Researcher: The target is a DUF692 domain-containing protein from Gammaproteobacteria: MHNTAFSTRERGSLAGTGIGLRGPHFEQLLAAPSRVPWLELLADNFLARGGLVPAQLQRIAAQFPVTLHCVGMNLGGVDALDRHYLERIRAIARQTDAAIISDHLCFTALNGRHYHELLPLPYNDDVVEHVAKRIRQVQDMLEQRILVENVSAYVRASSTLSEGQFIAAVAQRADCGILLDVNNLYVNQINLGTDAEAALHALPIERVGEIHLGGYEDKGRYLLDAHSRPVSDPVWELFDKAVATLPEVPVCIEWDNDIPPLETLLAEARRATALQSRHRAVA

The starting minibinder is: MLTELGEMLMQLFEIIMRILEGYDDDDDDEDDEEEFEEELEDDEREFVRLMDEFWSQFFEENE

Modelled complex:
């Protein structure tokens, strides 16, 4: 009960717009840490116990507030949760004093076999209960609440709930936070005909702990969620609507592929900060 | 050994991959577009059917 309302480390510990840390930018950022207020780590890239990885992680944590974005929890899956993986994530979180731990609301593995694409979940009450139970178990193992991220899809599964209703129901039942990916809401609108704005407005705002911005690749007949392009104008417009009710929530610029020069990410981060600042109280 | 759930999961991913490849291979030819749309509708129906079967079987086995 005392921890029912989610927030990042008092929300005031992450200020400004962060970026996802990627290899091409590693040494540039360590040489000039004041250029960005915080970094999001792909936690799975730091799981190796030997070699340079522990030292690199220590260097990052000494210079930056960080968040951990994971890809291995398989929150929507049917396998037993991987306790070894979760213990390693917990160790990294403690080492880095990570403000946020997040993963995806999707299905990525069965029997230790990992798949290339994120499989969408059916949006119904039975799946809500199933996923919420798994998230509660993850949170018990990590000794920390997590954020769950809405995902993009290319094929619709059966549903009795809207996209936003499903995300809200999972978060409420699991007592977890939400990582709102604005790009993925828009991608789903184009690919699946869902209502991105309705999904946004269905979310319990007190549970939104982080916002992702990224760019999709326009393939003509569908949008590819590759996080490989600049944020598009329609995604910026949706973001502006999101931060009208989320003016204090940390924002992260996410590039996964075709990594641009660091200045490109920093320019997008400055734009996100400017838009979000227009919605904050004057005090 | 693969379980029946594991086989269904592989089929679900194969359907997604086929749909995405169909989008990428689509020509300007009008005949190819009609065939693509029929194949897409068939694949989408099969995806929904198989996904429902997957979860129905999972929930039944864990009751």
């Amino acid at each position: 009960m005392h921890n029912t309302a989610f927030s990042t480390r008092e929300r005031g510990s992450l200020a400004g717009t962060g970026i996802g840390l990627r290899g091409p930018h590693f040494e540039q950022l360590l040489a000039a840490p004041s250029r960005v207020p915080w970094l999001e780590l792909l936690a799975d890239n730091f799981l190796a116990r030997g070699g340079l990885v522990p030292a690199q992680l220590q260097r990052i944590a000494a210079q930056f507030p960080v968040t951990l974005h994971c890809v291995g929890m398989n929150l929507g899956g049917v396998d037993a949760l991987d306790r070894h993986y979760l213990e390693r994530i917990r160790a990294i979180a403690r080492q880095t004093d990570a403000a946020i731990i997040s993963d995806h609301l999707c299905f990525t593995a069965l029997n230790g076999r990992h798949y290339h694409e994120l499989l969408p979940l059916p949006y119904n009450d039975d799946v809500v209960e199933h996923v919420a139970k798994r998230i509660r178990q993850v949170q018990d193992m990590l000794e920390q609440r997590i954020l769950v991220e809405n995902v993009s899809a290319y094929v619709r599964a059966s549903s009795t709930l809207s996209e936003g209703q499903f995300i809200a129901a999972v978060a409420q039942r699991a007592d977890c936070g939400i990582l709102l990916d604005v790009n993925n809401l828009y991608v789903n609108q184009i690919n699946l005909g869902t209502d991105a704005e309705a999904a946004l407005h269905a979310l319990p705002i007190e549970r939104v702990g982080e916002i992702h911005l990224g760019g999709y690749e326009d393939k003509g007949r569908y949008l590819l969620d590759a996080h490989s392009r600049p944020v598009s104008d329609p995604v910026w417009e949706l973001f502006d609507k999101a931060v009208a009710t989320l003016p204090e929530v940390p924002v992260c610029i996410e590039w996964d592929n075709d990594i641009p020069p660091l200045e490109t990410l920093l320019a997008e981060a400055r734009r996100a900060t400017a838009l979000q600042s227009r919605h904050r109280a004057v005090a | 050994m693969l379980t029946e759930l594991g086989e269904m999961l592989m089929q679900l991913f194969e359907i997604i991959m086929r749909i995405l490849e169909g989008y990428d291979d689509d020509d300007d030819d009008e005949d190819d577009e009609e065939e693509f749309e029929e194949e897409l509708e068939d694949d989408e129906r099969e995806f929904v059917r198989l996904m429902d079967e997957f979860w129905s079987q999972f929930f039944e086995e864990n009751e």

Modeller: All structures and binding effects here are computed, not measured.

Researcher: Does editing the binder with p.Met10Leu, p.Asp26Asn and p.Glu33Ser reduce binding?

Modeller: No, predicted binding holds. In the first helix, Leu10 keeps methionine's contact with target Tyr115 and adds Leu110 and Leu119. Loop position 26 makes no lasting contact either way. In the second helix, Ser33 gives up the salt bridge to target Arg221, which may be dispensable. The starting design remains the running best.

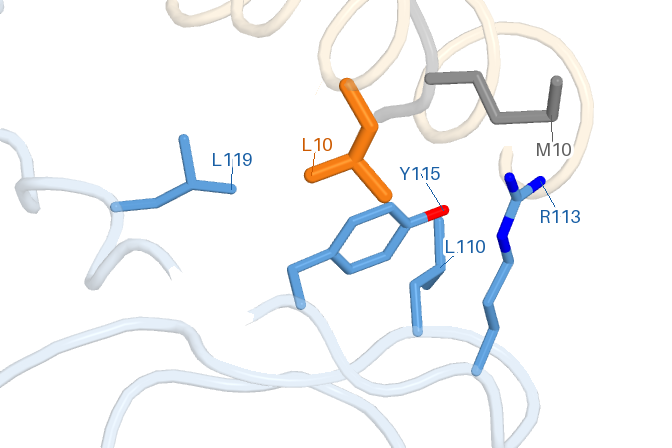
p.Met10Leu near target Leu110, Tyr115 and Leu119, with the old side chain gray, the new orange and target residues blue. Here and below, any dashes link polar atoms that lie close in one sampled model; only those that persist from model to model count as bonds in the text.

Researcher: Do p.Phe13Tyr, p.Phe54Tyr and p.Phe58His compromise binding?

Modeller: Yes, severely, and the prediction finds no reliable placement. Phe13 normally rests against target Glu117 and Leu119, Phe54 against Val78 and Phe107, and Phe58 against Val78 and His130. Each edit adds polar atoms, which may be costly to bury, but their effects cannot be separated.

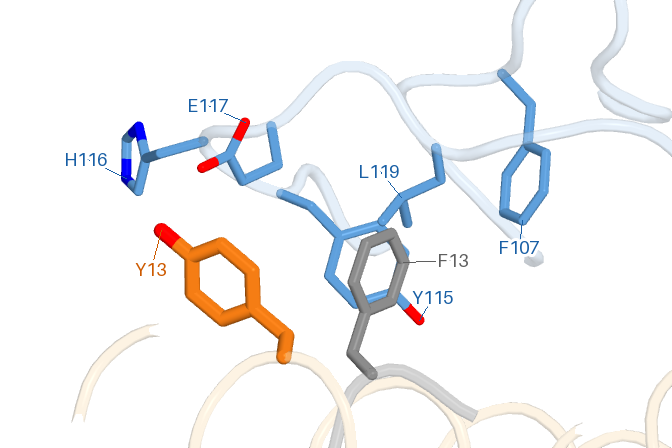
p.Phe13Tyr near target Tyr115, Glu117 and Leu119.

Researcher: Does a mutant with p.Ile16Leu, p.Met17Tyr and p.Phe36Ala gain or lose affinity?

Modeller: Neither; predicted affinity is conserved. In the first helix, Leu16 shifts from target Val155 to Glu117, which Tyr17 touches as methionine does. Shrinking Phe36 removes its contact with target Arg221, and the binder's Glu33 salt bridge goes too, suggesting neither is essential.

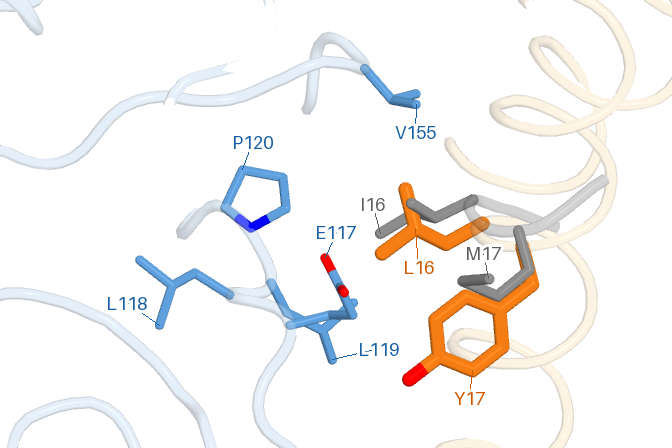
p.Ile16Leu and p.Met17Tyr near target Glu117, Leu119 and Val155.

Researcher: Which direction does binding move with p.Val48Pro, p.Met51Glu and p.Asp52Gln?

Modeller: Sharply downward in the prediction, with no dependable bound arrangement. In the running best's second helix, Val48 grazes target Arg156 and Ser158, Met51 lies against Leu119 and Pro122, and Asp52 hydrogen-bonds to Ser158. Proline could disrupt the helix, glutamate brings charge to a nonpolar patch, and glutamine may miss the hydrogen bond.

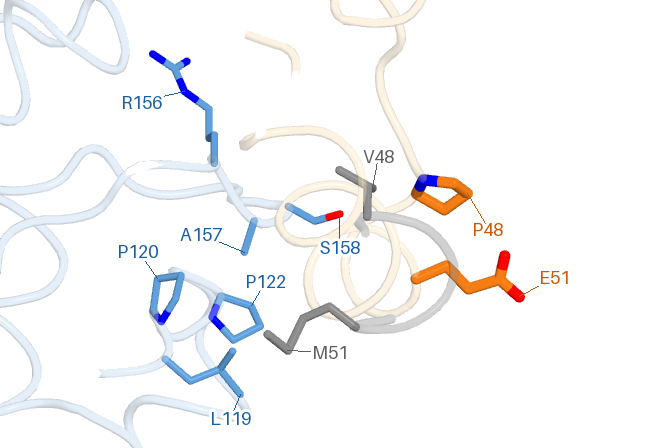
p.Met51Glu and p.Val48Pro, laid onto the earlier design's pose, near target Leu119, Pro122 and Ser158.

Researcher: Should the combination of p.Leu9His, p.Phe13Trp and p.Ile16Lys be avoided?

Modeller: Yes, predicted binding drops. His9 and Trp13 leave target Leu119 for Tyr115, with His9 also reaching Phe107, Ala109 and Leu110. Lys16 trades Val155 for a salt bridge to target Glu117 and a hydrogen bond to Leu118's backbone. These polar bonds apparently fail to repay the lost nonpolar packing.

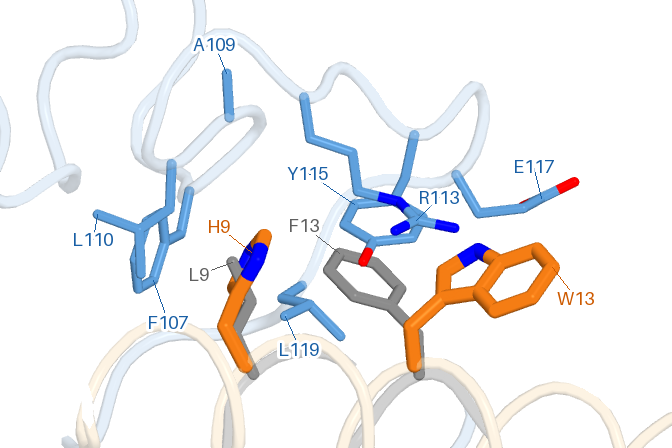
p.Leu9His and p.Phe13Trp near target Phe107, Tyr115 and Leu119.

Researcher: How does a mutant with p.Thr3Ser, p.Leu5Ile and p.Phe36Asp compare with the running best?

Modeller: It matches it closely in predicted affinity. Near the binder's N-terminus, Ser3 hydrogen-bonds to target Asn111, which threonine only brushes. Position 5 stays off the interface. Asp36 loses the ring's contact with target Arg221 and, despite its charge, forms no lasting salt bridge.

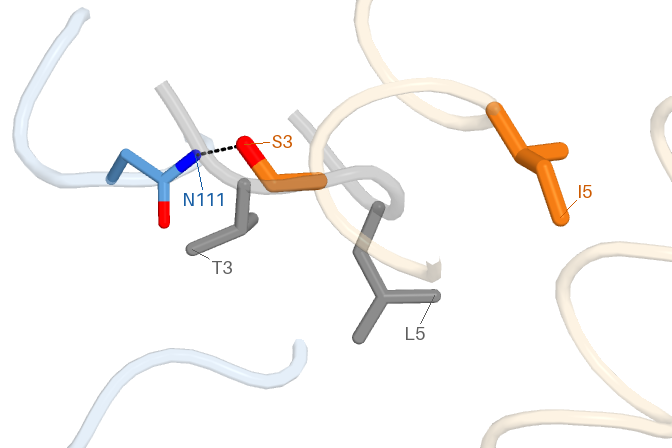
p.Thr3Ser and p.Leu5Ile with target Asn111.

Researcher: Do p.Asp24Ser, p.Glu33Gln and p.Phe54Leu reduce binding?

Modeller: No, computed binding holds. Position 24 makes no stable contact either way, and Gln33 drops the salt bridge to target Arg221. Leu54 loses Val78 and only skims Phe107, while binder Phe13 and Phe47 leave target Leu119. The contacts don't explain why so much loss is tolerated. The starting design still stands.

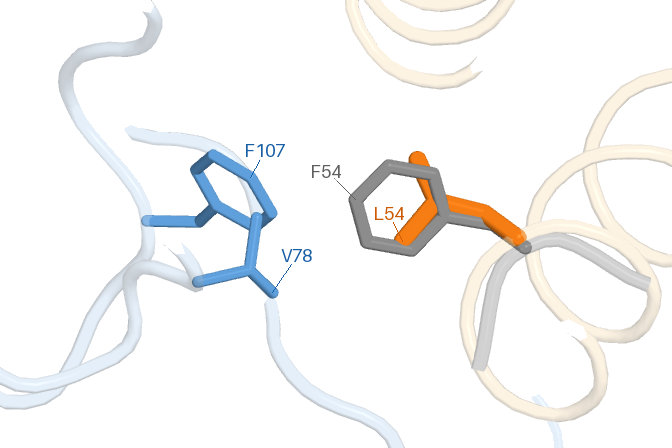
p.Phe54Leu near target Val78 and Phe107.

Researcher: Do p.Leu9Ala, p.Trp55Phe and p.Phe58Met compromise binding?

Modeller: Yes, heavily, according to the prediction. Ala9 moves from target Leu119 to Phe107 and Tyr115, and binder Phe13 and Phe47 also lose Leu119. Phe55 keeps target Pro122 and picks up Leu121 and Val127, but loses Val78, Phe107 and His130. Met58 retains Val78 and His130. Smaller or more flexible side chains may fill this patch poorly.

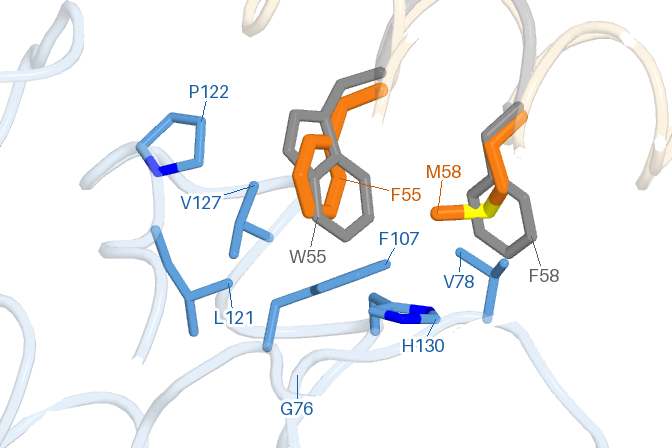
p.Trp55Phe and p.Phe58Met near target Val78, Phe107, Pro122 and His130.

Researcher: Does a mutant with p.Leu9Tyr, p.Asp52Leu and p.Phe59Val gain or lose affinity?

Modeller: It loses a great deal of predicted affinity, and its position on the target becomes uncertain. Tyrosine adds bulk where Leu9 meets target Leu119, leucine cannot reproduce Asp52's hydrogen bond to Ser158, and valine is probably too short to cover Asp126, Val127 and His130 as Phe59 does. Any of these could contribute.

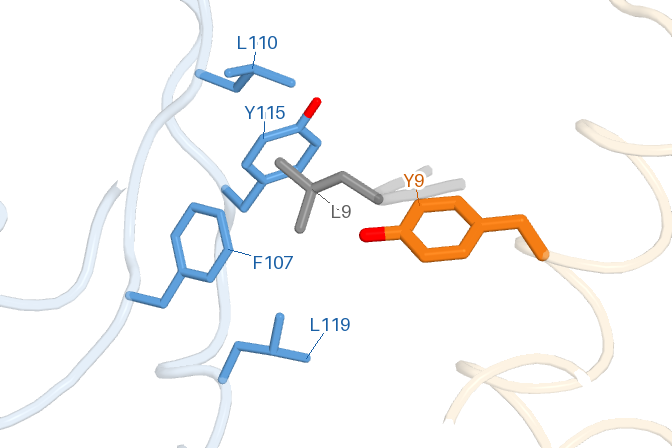
p.Leu9Tyr, laid onto the earlier design's pose, near target Phe107, Tyr115 and Leu119.

Researcher: Which direction does binding move with p.Ile19Val, p.Phe47Tyr and p.Phe58Leu?

Modeller: Steeply downward, as modelled. Position 19 stays clear of the target. Tyr47 keeps target Val155 but loses Leu119 and Pro120, perhaps because its hydroxyl suits that nonpolar surface poorly. Leu58 keeps Val78 but loses His130, and binder Trp55 slips off Val78. The second helix thus loosens in separate places.

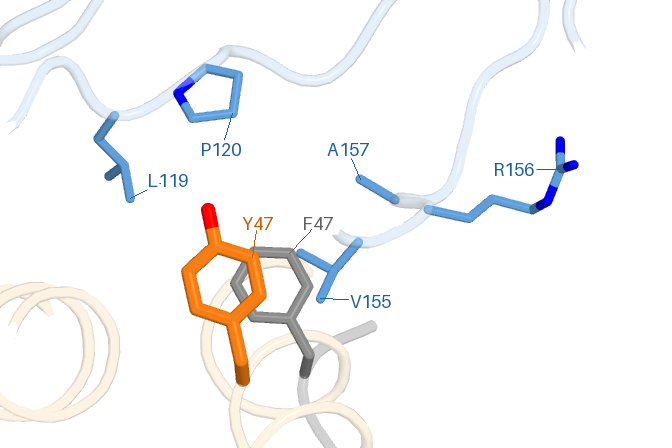
p.Phe47Tyr near target Leu119, Pro120 and Val155.

Researcher: Should the combination of p.Leu12Phe, p.Phe13Ile and p.Met17Phe be avoided?

Modeller: Yes, expected binding falls. Position 12 has no persistent contact before or after. Ile13 exchanges target Glu117 and Leu119 for Tyr115, and Phe17 also loses Glu117. The side chains remain hydrophobic, so shape probably matters along this target loop.

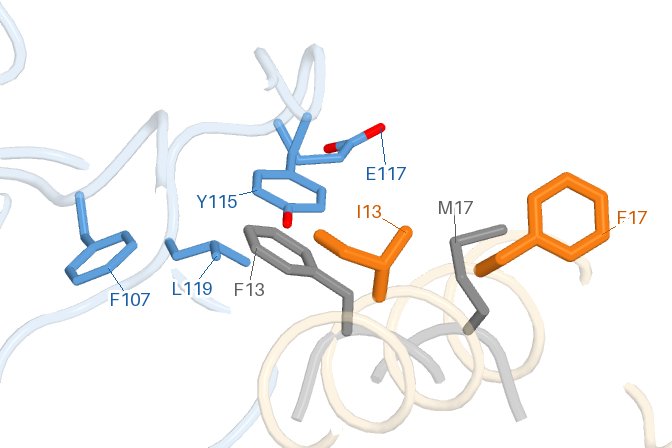
p.Phe13Ile and p.Met17Phe near target Tyr115, Glu117 and Leu119.

Researcher: How does a mutant with p.Leu2Met, p.Leu9Ala and p.Phe58Trp compare with the running best?

Modeller: It outperforms it in predicted affinity and becomes the running best, carrying all three edits forward. Met2 stays off the target, and Ala9 leaves target Leu119, merely grazing Leu110 and Tyr115. Trp58 keeps Val78 and His130, plausibly covering them better with its broader ring. Ala9 also appears in a much poorer mutant, so I suspect Trp58, though it is never tried alone.

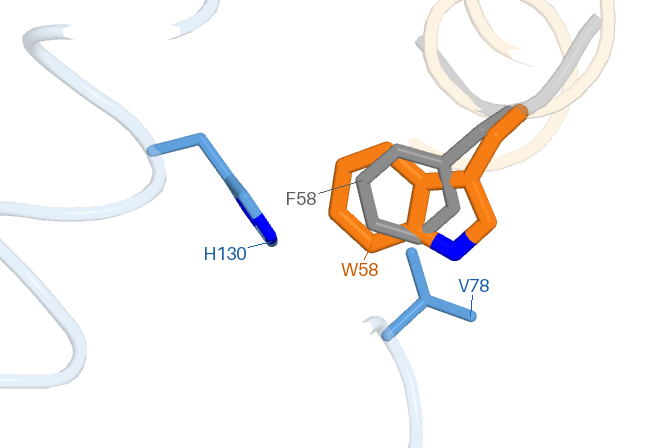
p.Phe58Trp near target Val78 and His130.

Researcher: On that background, do p.Phe13Glu, p.Phe36Leu and p.Met51Val reduce binding?

Modeller: Yes, they reduce predicted binding. Glu13 keeps target Tyr115 and gains a salt bridge to Arg113 and a hydrogen bond to His116's backbone, but loses Glu117 and Leu119. Leu36 leaves target Arg221, while Val51 retains Pro122. Again, new polar bonds seem insufficient to offset lost packing.

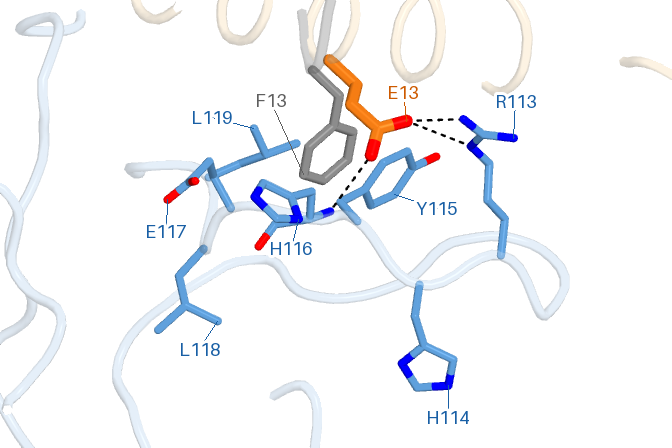
p.Phe13Glu near target Arg113, Tyr115, His116 and Leu119.

Researcher: Do p.Ile16Tyr, p.Ile19Trp and p.Phe47Met compromise binding?

Modeller: Yes, the predicted loss is large. Tyr16 and Trp19 both leave target Val155 for Tyr154, with Tyr16 adding Pro120. Met47 keeps only Val155, whereas phenylalanine also covers Leu119, Pro120, Arg156 and Ala157. Binder Met51 loses target Pro122. Bulkier first-helix residues and the missing ring may together unseat the second helix.

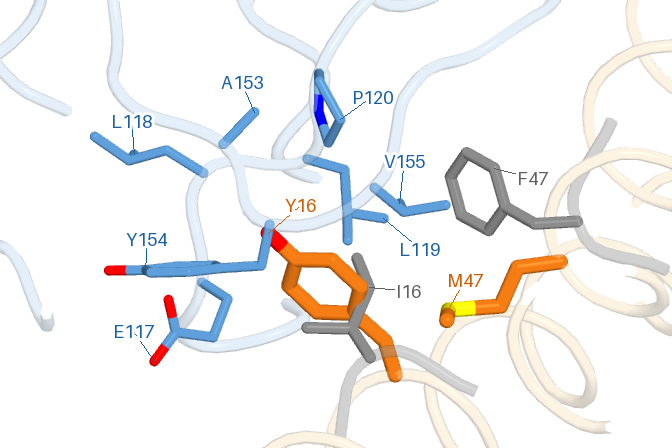
p.Ile16Tyr and p.Phe47Met near target Leu119, Pro120, Tyr154 and Val155.

Researcher: Does a mutant with p.Met2His, p.Tyr23Lys and p.Asp26Leu gain or lose affinity?

Modeller: It gains predicted affinity and becomes the running best. Each position goes from no stable contact to touching the target. His2 meets target Leu110 and makes a backbone hydrogen bond with Asn111. Lys23 lies against target Arg221 and Tyr222, presumably using its hydrocarbon stem, and loop residue Leu26 rests on Arg221. Extending the interface at both ends of the first helix may explain the gain.

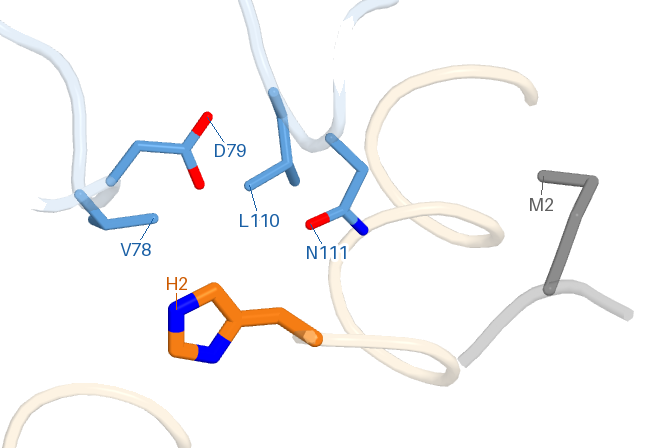
p.Met2His, with the old binder laid onto the new pose, near target Leu110 and Asn111.

Researcher: Which design is best overall?

Modeller: That last mutant, which is predicted to bind far better than the start, with a confidently modelled interface. It carries p.Leu2His, p.Leu9Ala, p.Tyr23Lys, p.Asp26Leu and p.Phe58Trp: MHTELGEMAMQLFEIIMRILEGKDDLDDDEDDEEEFEEELEDDEREFVRLMDEFWSQWFEENE

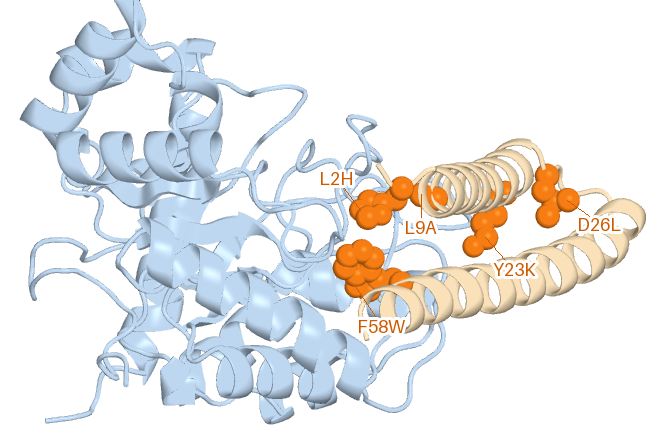
The final complex, with the target pale blue, the binder pale orange and side chains differing from the start as orange spheres.

Researcher: What does this target want from a binder?

Modeller: With the caution that edits always come in groups, the predictions favor an aromatic face on the second helix: Phe47 against target Pro120 and Val155, Trp55 and Trp58 against Val78 and His130, and Phe59 against Val127 and His130. In the final model, Trp58 also hydrogen-bonds to His130. They favor keeping Met51 on target Pro122 and Asp52 bonded to Ser158.

On the first helix, they favor Phe13 and a medium-sized aliphatic residue at 16, along target Tyr115 to Leu119. His2, Lys23 and Leu26 together extend the contact to target Asn111, Arg221 and Tyr222. Binder positions 33 and 36 look permissive, and leucine is tolerated at 54.

The predictions disfavor replacing Phe13 or Phe47, shrinking the rings at 55, 58 or 59, putting proline in the second helix, and trading central nonpolar packing for salt bridges.